Interviewer: The target is a PadR family transcriptional regulator from an unclassified Phenylobacterium, and the binder is a nanobody.

Target sequence: MPEAIEIQLKKGALELCVLALLSHQDSYAYEIASRLADAIGMGEGTIYPLMRRLQGDGLVETYLVESPSGPPRKYYRLSESGRKTFEGQKDAWTSFSGAVDQIVFGGAE

Starting nanobody, numbered sequentially along the chain: QVQLQESGGGLVQAGGSLRLSCAASGNILKDDDMGWYRQAPGKEREFVAAISDGGKTKYADSVKGRFTISRDNAKNTVYLQMNSLKPEDTAVYYCASYERGYWGQGTQVTVSS

This is the structural model for those sequences.
């Protein structure tokens, strides 16, 4: 029960987290999945479909990087539209999370 | 650890056909862009074909019209159907994951004249 509730809360912020990571540096999907697993416990089975949706929505672009020891690896970067969406989502999250905190913890003083 | 396993290679006469399979451990292929590469003795590994997670395909000029890449996400498998084989198609064929950046172990294809 608590684990299922925690997962639903994390999914609500997942796109914002991915866009935030890409706002700092271009990356490949496994690295993004690893960082989100470490930070918020989301597994890679959720990240790969999200990356496909972000690409289909035009929020990220992809390119291949040659590797000396393996096949070319697919990297992601924010598009111009993706950067604007990230900034809007960050602002919306700040307002939403503040409102939720006021309701959940308000009047406890 | 995720591994890619190629199979279906072998000896075939020129003009013949083979179908290669690439199976992955886990359920990761359904969201991955996948490719086939090949390496002949004394040569560098070269691109053969690619397929996106949505099914869009791309081919090297040397195999267009003869080879077909496909995927079956329910079986977590990518295929390479090779028709009208030529001696110059002789190579070790490798499956590749672009999202994860690694090769399979390879399967030998030998086309005799």
């Amino acid at each position: 029960m608590p684990e299922a509730i925690e997962i639903q809360l994390k999914k609500g912020a997942l796109e914002l987290c991915v866009l935030a990571l890409l706002s700092h540096q271009d990356s490949y999907a496994y690295e993004i999945a690893s960082r989100l697993a470490d930070a918020i416990g989301m597994g890679e089975g959720t990240i790969y479909p999200l990356m496909r949706r972000l690409q289909g929505d035009g929020l990220v672009e992809t390119y291949l990087v040659e590797s000396p020891s393996g096949p070319p690896r697919k990297y992601y970067r924010l598009s111009e539209s993706g950067r604007k969406t990230f900034e809007g989502q960050k602002d919306a999250w700040t307002s939403f999370s503040g409102a939720v905190d006021q309701i959940v913890f308000g009047g406890a003083e | 650890q995720v591994q890619l396993q190629e199979s279906g290679g072998g000896l075939v006469q020129a003009g013949g056909s083979l179908r290669l399979s690439c199976a992955a451990s886990g359920n990761i292929l359904k969201d991955d862009d996948m490719g086939w590469y090949r390496q002949a003795p004394g040569k560098e590994r070269e691109f053969v074909a690619a397929i996106s997670d949505g099914g869009k395909t791309k081919y090297a000029d040397s195999v267009k019209g003869r080879f077909t890449i496909s995927r079956d996400n329910a079986k977590n498998t990518v295929y390479l159907q090779m028709n009208s084989l030529k001696p110059e198609d002789t190579a070790v064929y490798y499956c590749a994951s672009y999202e994860r950046g690694y090769w399979g172990q390879g399967t030998q294809v030998t086309v005799s004249s």

Both the structures and the binding effects discussed here come from computation; none has been measured. Round one puts four mutations into CDR3 of the starting design: S97Y/Y98F/E99D/G101P. How does the set fare?

Designer: It is a predicted loss, so the starting design stays the current lead. There, the binder's Tyr98 rests on the target's Pro72 and pairs backbone to backbone with Lys74. Glu99 lies against Tyr48 and Tyr76, hydrogen-bonds to Tyr76, and forms salt bridges with Arg52 and Lys74. Ser97 and Gly101 only graze the target around Pro71. For the variant, the model finds no dependable placement, so there are no new contacts to read. Added bulk at 97 and a stiff proline at 101 may disturb the loop, but nothing here separates the four.

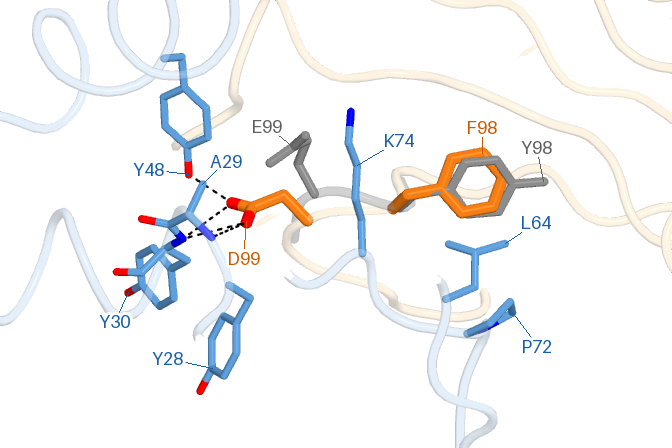
Y98F and E99D in close-up, with the old side chains in gray, the new ones in orange and target residues including Tyr48, Pro72 and Lys74 in blue. Dashes in these pictures mark polar contacts in a single prediction; the text goes by what most predictions agree on, which may be fewer bonds.

Interviewer: Round two moves to CDR1 with a charge reversal, K30E. What does it do?

Designer: Predicted binding is about level, and the mutation is not carried forward. Lys30 only brushes the target's Pro49, and Glu30 only brushes Arg52. Elsewhere, the binder's Asp31 loses its packing on Pro49, and Glu99 loses its salt bridge with Arg52. A negative charge near Arg52 is reasonable chemistry, and it may roughly offset what is lost.

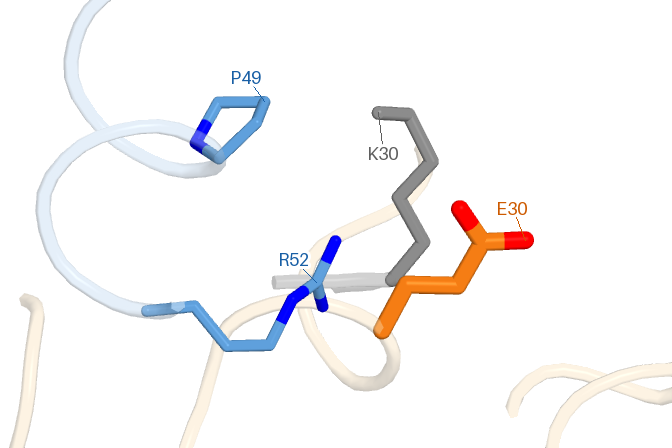
K30E in close-up, with the target's Pro49 and Arg52.

Interviewer: Round three is a single CDR3 mutation, Y98P. The lead is still the starting design. What is the result?

Designer: A large predicted loss; the lead stands. Tyr98 gives the binder an aromatic surface against the target's Pro72 and a two-way backbone pairing with Lys74. With proline, the model cannot settle on a placement. Proline has no aromatic ring, and its backbone is less able to hydrogen-bond, so both roles of Tyr98 are probably compromised.

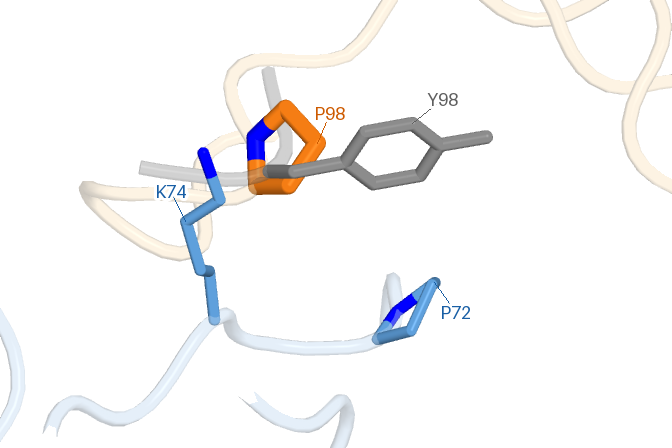
Y98P in close-up, with the target's Pro72 and Lys74.

Interviewer: Round four returns to CDR1 with D32L, an acid replaced by a greasy side chain. Does it change the prediction?

Designer: Hardly at all, so the lead is unchanged. Asp32 has no lasting contact with the target, whereas Leu32 packs against Tyr48, and the binder's Ile28 joins it there. The rest of the interface shifts too. Glu99 picks up Ala29 but gives up both its packing and its hydrogen bond with Tyr76. Arg100 trades its packing on Tyr48 for a hydrogen bond to Tyr30. Leucine suits an aromatic neighbor, but the gains and losses seem to cancel.

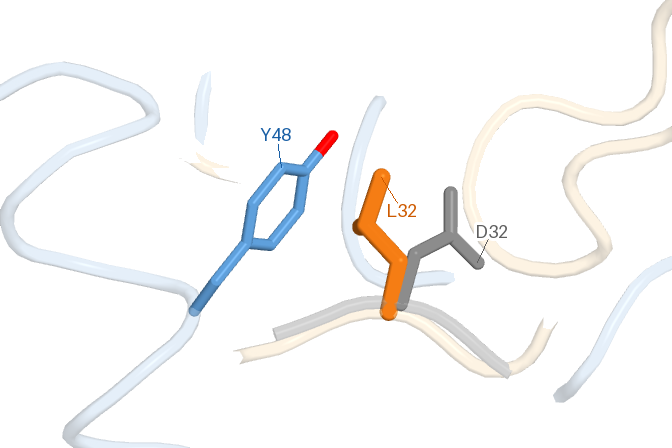
D32L in close-up, with the target's Tyr48.

Interviewer: Round five stays in CDR1 with I28L. What comes of it?

Designer: No real change in predicted binding, and the lead stays put. Neither isoleucine nor leucine makes a steady contact with the target. The one recorded difference lies elsewhere: the binder's Glu99 loses its salt bridge with Arg52. The two side chains are alike in size and greasiness, which probably explains the flat result.

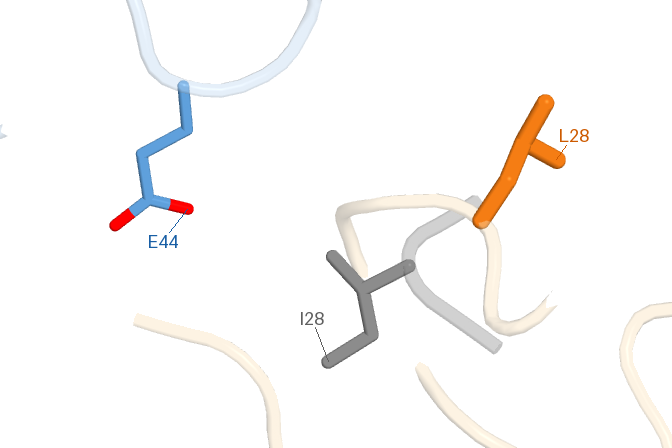
I28L in close-up, with the target's Glu44.

Interviewer: Round six goes back to position 30, this time with K30T. How does threonine do?

Designer: It is a better predicted binder and becomes the current lead. Thr30 itself makes no steady contact; the change appears next door. The binder's Asp31 lets go of Pro49 and forms a salt bridge with the target's Arg52, while Glu99 loses its own bridge to that arginine. Removing a positive charge near Arg52 may help, but K30E did that too and stayed level. The new Asp31 bridge, absent with K30E, is the likelier clue.

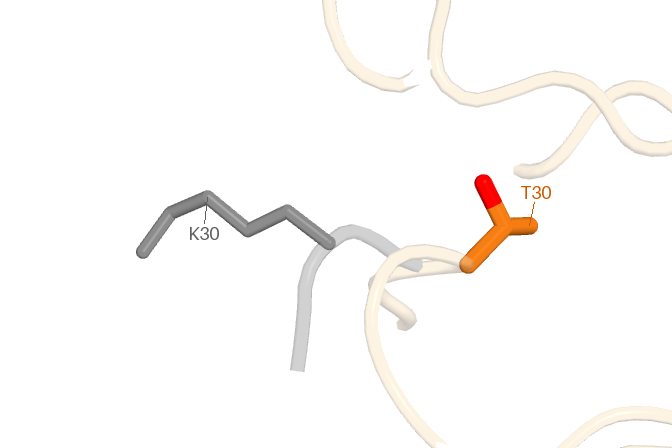
K30T in close-up, with the old binder laid onto the new pose.

Interviewer: Round seven tests A96L in CDR3, on the lead that now carries Thr30. What happens?

Designer: Predicted binding drops sharply, and the Thr30 design remains the lead. Ala96 is a small side chain packed on the target's Pro71. With leucine, the model offers no trustworthy pose, so the contacts cannot say what went wrong. The larger side chain may simply not fit the loop as it is shaped in this lead.

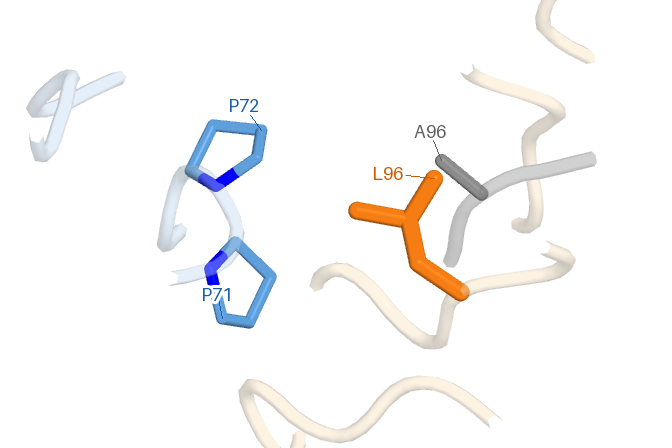
A96L in close-up, with the target's Pro71 and Pro72.

Interviewer: Round eight is E99Q, which removes a charge but keeps nearly the same size. What is the verdict?

Designer: It is predicted to impair binding, so it is not kept. In this lead, Glu99 packs on the target's Tyr48 and Tyr76, hydrogen-bonds to Tyr76 and forms a salt bridge with Lys74. Gln99 keeps the packing on Tyr48 and the hydrogen bond, but loses the packing on Tyr76 and the salt bridge. A neutral side chain cannot pair with lysine's charge, which plausibly accounts for the loss in this setting.

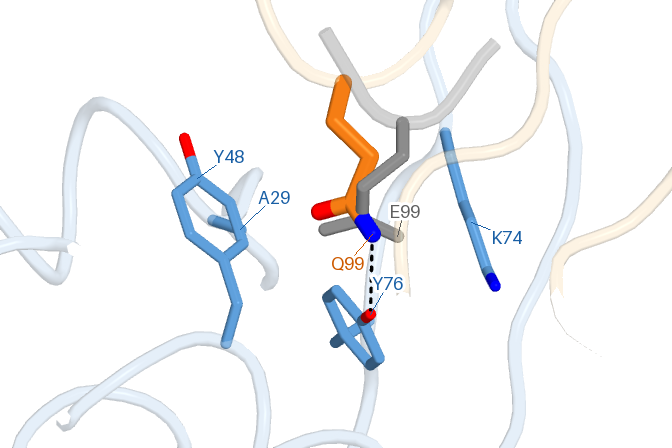
E99Q in close-up, with target residues including Tyr48, Lys74 and Tyr76.

Interviewer: Round nine is S97L, again in CDR3. Where does that land?

Designer: It is a much poorer predicted binder, and the lead holds. Ser97 does no more than touch the target's Pro71, so little contact was at stake. The variant gets no reliable placement, and the contacts do not explain the size of the drop. One inference is that a bulky, greasy side chain upsets the loop here, which would also fit the round-one set containing S97Y.

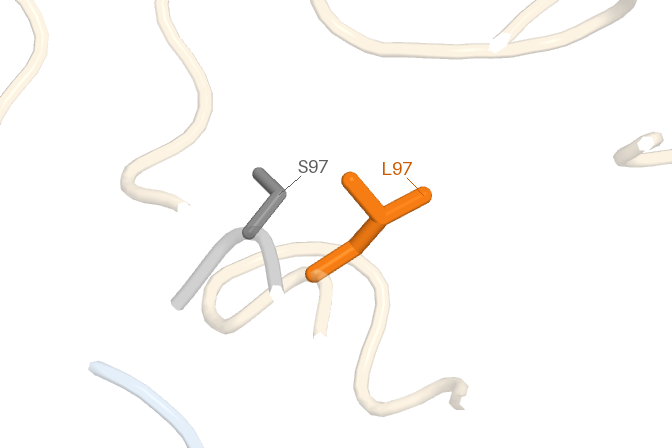
S97L in close-up, showing the old and new side chains of the binder.

Interviewer: Round ten puts another greasy residue at position 32: D32I. What does the model say?

Designer: A predicted loss, so Asp32 stays. In the present lead, unlike the starting design, Asp32 forms a salt bridge with the target's Lys74. Ile32 finds no steady partner, and the binder's Arg100 shifts its packing from Tyr48 to Tyr30. The likely cost is a charge pairing given up with nothing gained at position 32 in return.

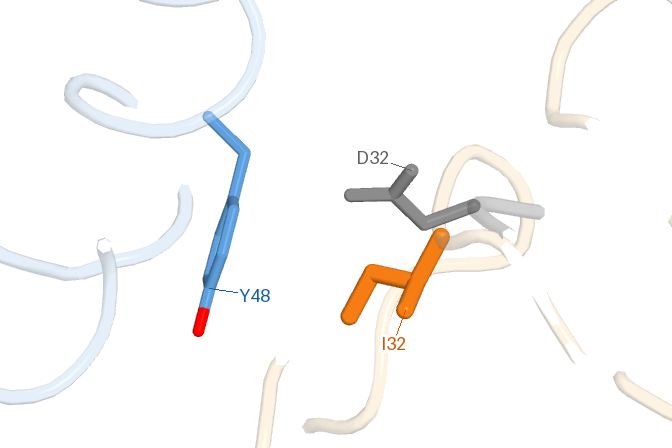
D32I in close-up, with the old binder laid onto the new pose and the target's Tyr48.

Interviewer: Round eleven combines four mutations across CDR1 and CDR3: D31Y/D32L/A96L/E99Q. How does the combination come out?

Designer: It is predicted to improve binding and becomes the new lead. Tyr31 replaces Asp31's salt bridge with packing on the target's Tyr48, Pro49 and Arg52. Leu32 gives up the bridge to Lys74 and packs on Tyr48. Leu96 rests on Pro72, where Ala96 had used Pro71. Gln99 loses the salt bridge to Lys74 and the contacts with Tyr76, but pairs backbone to backbone with Ala29 and Tyr30 and packs on Ala29, Tyr48 and Lys74. The binder's Ile28 also reaches Tyr48, and Arg100 and Tyr102 reach Tyr30.

A96L and E99Q were each a predicted loss alone, so their effect seems to depend on their surroundings. The credit belongs to the set. Trading charge for greasy and aromatic surface may suit the tyrosines and prolines here.

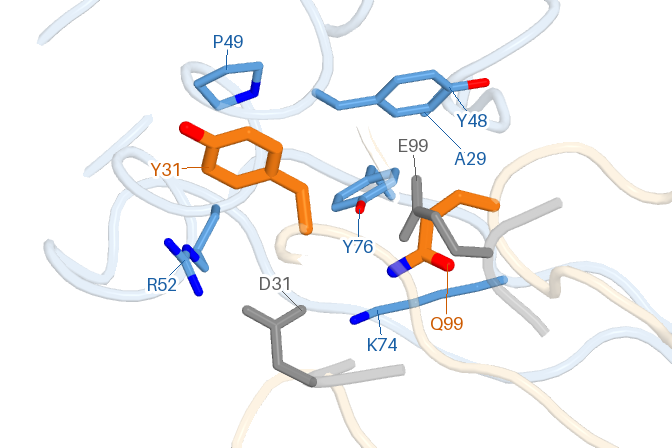
D31Y and E99Q in close-up, with target residues including Ala29, Tyr48, Pro49 and Arg52.

Interviewer: Round twelve builds on that design with Y31M/D53Y/Q99W/R100F, spanning all three CDRs. What is the outcome?

Designer: A large predicted loss, and the round-eleven design remains the lead. The residues replaced are all in use: Tyr31 and Gln99 as just described, Asp53 in a salt bridge with the target's Arg52, and Arg100 packed on Tyr30 and Tyr48 with a salt bridge to Glu44. The model gives no convincing pose for the variant. Losing the charges at 53 and 100 may hurt, but the four mutations cannot be told apart.

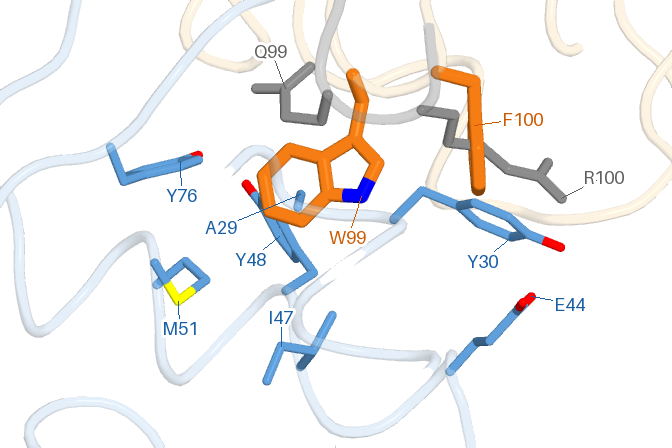
Q99W and R100F in close-up, with target residues including Ala29, Tyr30, Glu44 and Tyr48.

Interviewer: Round thirteen is G101H, giving a side chain to a glycine in CDR3. What follows?

Designer: Predicted binding falls a long way, so glycine stays. Gly101 lightly touches the target's Pro71, Pro72 and Arg73. His101 actually packs on more: Tyr28, Tyr30 and Arg73. Meanwhile, the binder's Gln99 loses its packing on Lys74, and Tyr102 loses Tyr30. Extra contact is therefore no guarantee of a better prediction. The ring may crowd a spot that suits a residue with no side chain.

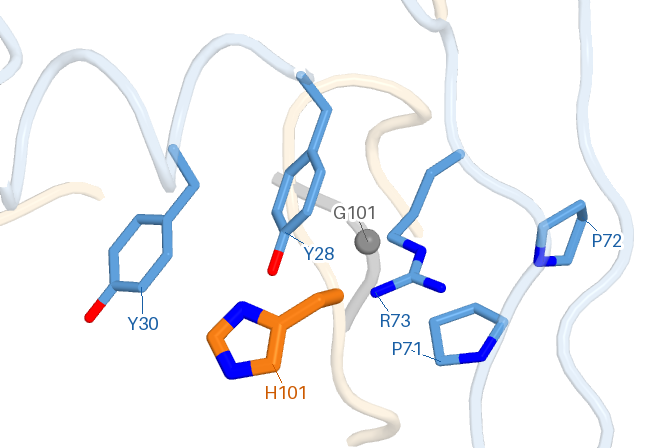
G101H in close-up, with target residues including Tyr28, Tyr30 and Arg73.

Interviewer: Round fourteen changes four CDR3 positions: L96R/Q99W/R100M/Y102V. How is it ranked?

Designer: Far below the current lead, which is kept. The lead has Leu96 on the target's Pro72, Gln99 paired with Ala29 and Tyr30, Arg100 bridged to Glu44, and Tyr102 on Tyr30. No dependable pose comes back for the variant. Methionine cannot keep Arg100's salt bridge, which may contribute, but nothing isolates it from the other three.

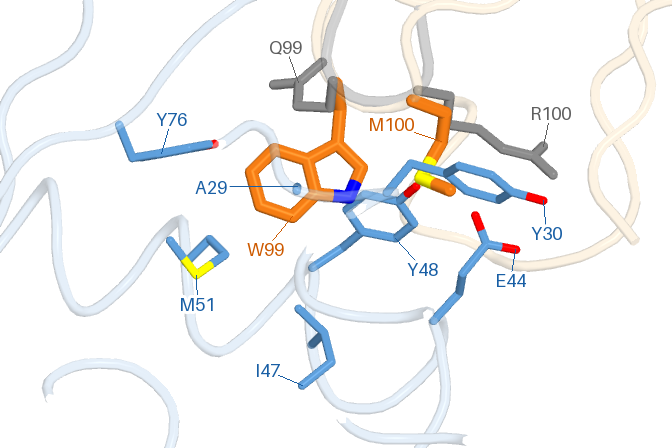
Q99W and R100M in close-up, with the variant laid onto the earlier design's pose and target residues including Ala29, Tyr30, Glu44 and Tyr48.

Interviewer: Round fifteen is L32F, a greasy side chain exchanged for an aromatic one in CDR1. What changes?

Designer: A predicted gain, and Phe32 goes into the new lead. Leucine and phenylalanine both pack on the target's Tyr48. Elsewhere, the backbone of the binder's Gly101 gains a hydrogen bond to Arg73, while Gln99 loses its packing on Lys74. An aromatic ring is a natural partner for a tyrosine, which is a plausible reason for the improvement.

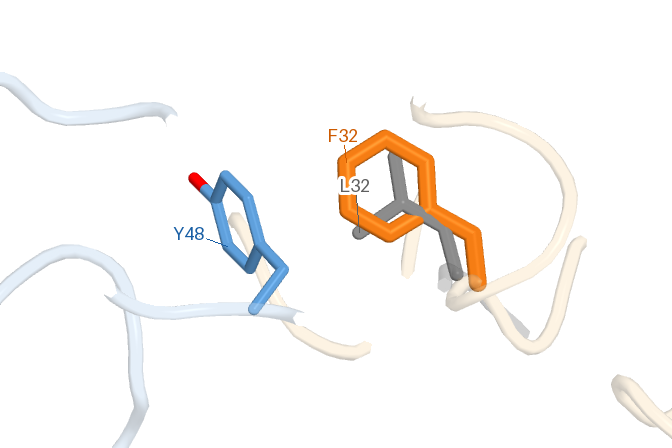
L32F in close-up, with the target's Tyr48.

Interviewer: Round sixteen is I28H, at the CDR1 position where leucine was tried earlier. How does histidine compare with the current lead?

Designer: It is a far poorer predicted binder, so Ile28 remains. Ile28 just touches the target's Gly45; His28 has no steady contact. Asp53 gains packing on Arg52, and Arg100 a hydrogen bond to Tyr48. Against that, Val2 loses Glu44, and the backbones of Thr30 and Gly101 lose their hydrogen bonds to Arg52 and Arg73. A more polar ring may suit this spot less than a greasy side chain, though these contacts hardly account for so large a drop.

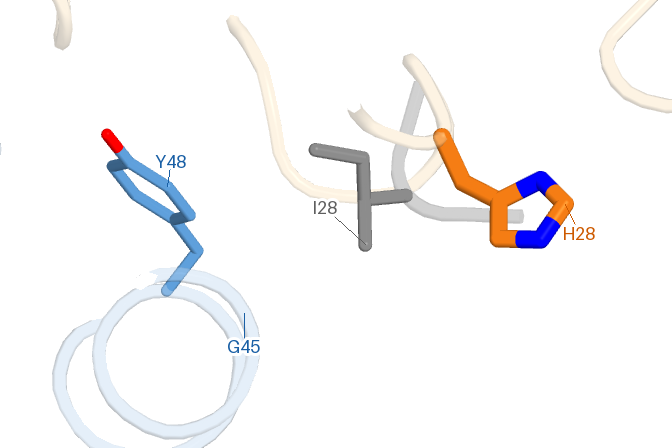
I28H in close-up, with the target's Gly45 and Tyr48.

Interviewer: Which design stands at the end, and how does it differ from the start?

Designer: The round-fifteen design, predicted to bind far better than the start. It carries K30T/D31Y/D32F/A96L/E99Q.

Final nanobody sequence: QVQLQESGGGLVQAGGSLRLSCAASGNILTYFDMGWYRQAPGKEREFVAAISDGGKTKYADSVKGRFTISRDNAKNTVYLQMNSLKPEDTAVYYCLSYQRGYWGQGTQVTVSS

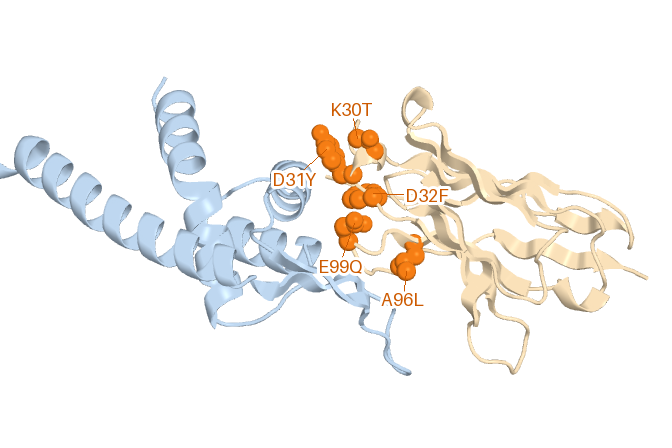
The whole final complex, with the target in pale blue, the binder in pale orange and the side chains that differ from the start as orange spheres.

Interviewer: So what does this target want from a binder?

Designer: The predictions favor three things. First, greasy and aromatic surface. Tyr31 and Phe32 cover the target's Tyr48, while Tyr37, Leu96, Tyr98 and Trp103 cover the prolines at 71 and 72. Phenylalanine at 32 is the best supported, having beaten leucine directly. Leu96 is favored only alongside its companions.

Second, well-placed charge. Asp53 faces Arg52, Asp33 faces Lys74, and Arg100 faces Glu44. Asp33 was never varied, and 53 and 100 changed only within sets, so these roles rest mainly on the modelled contacts.

Third, an undisturbed CDR3 backbone. Residue 98 pairs with Lys74, and residue 99 with Ala29 and Tyr30. Glutamine at 99 looks useful only in the later setting, since alone it was a predicted loss.

As for what to avoid, the predictions speak against proline at 98, leucine at 97, histidine at 101 and histidine at 28. They also give reason for caution about tryptophan at 99 and about removing the charge at 100, though those were only seen in combinations. At 30, threonine is favored over lysine, while glutamate made no real difference.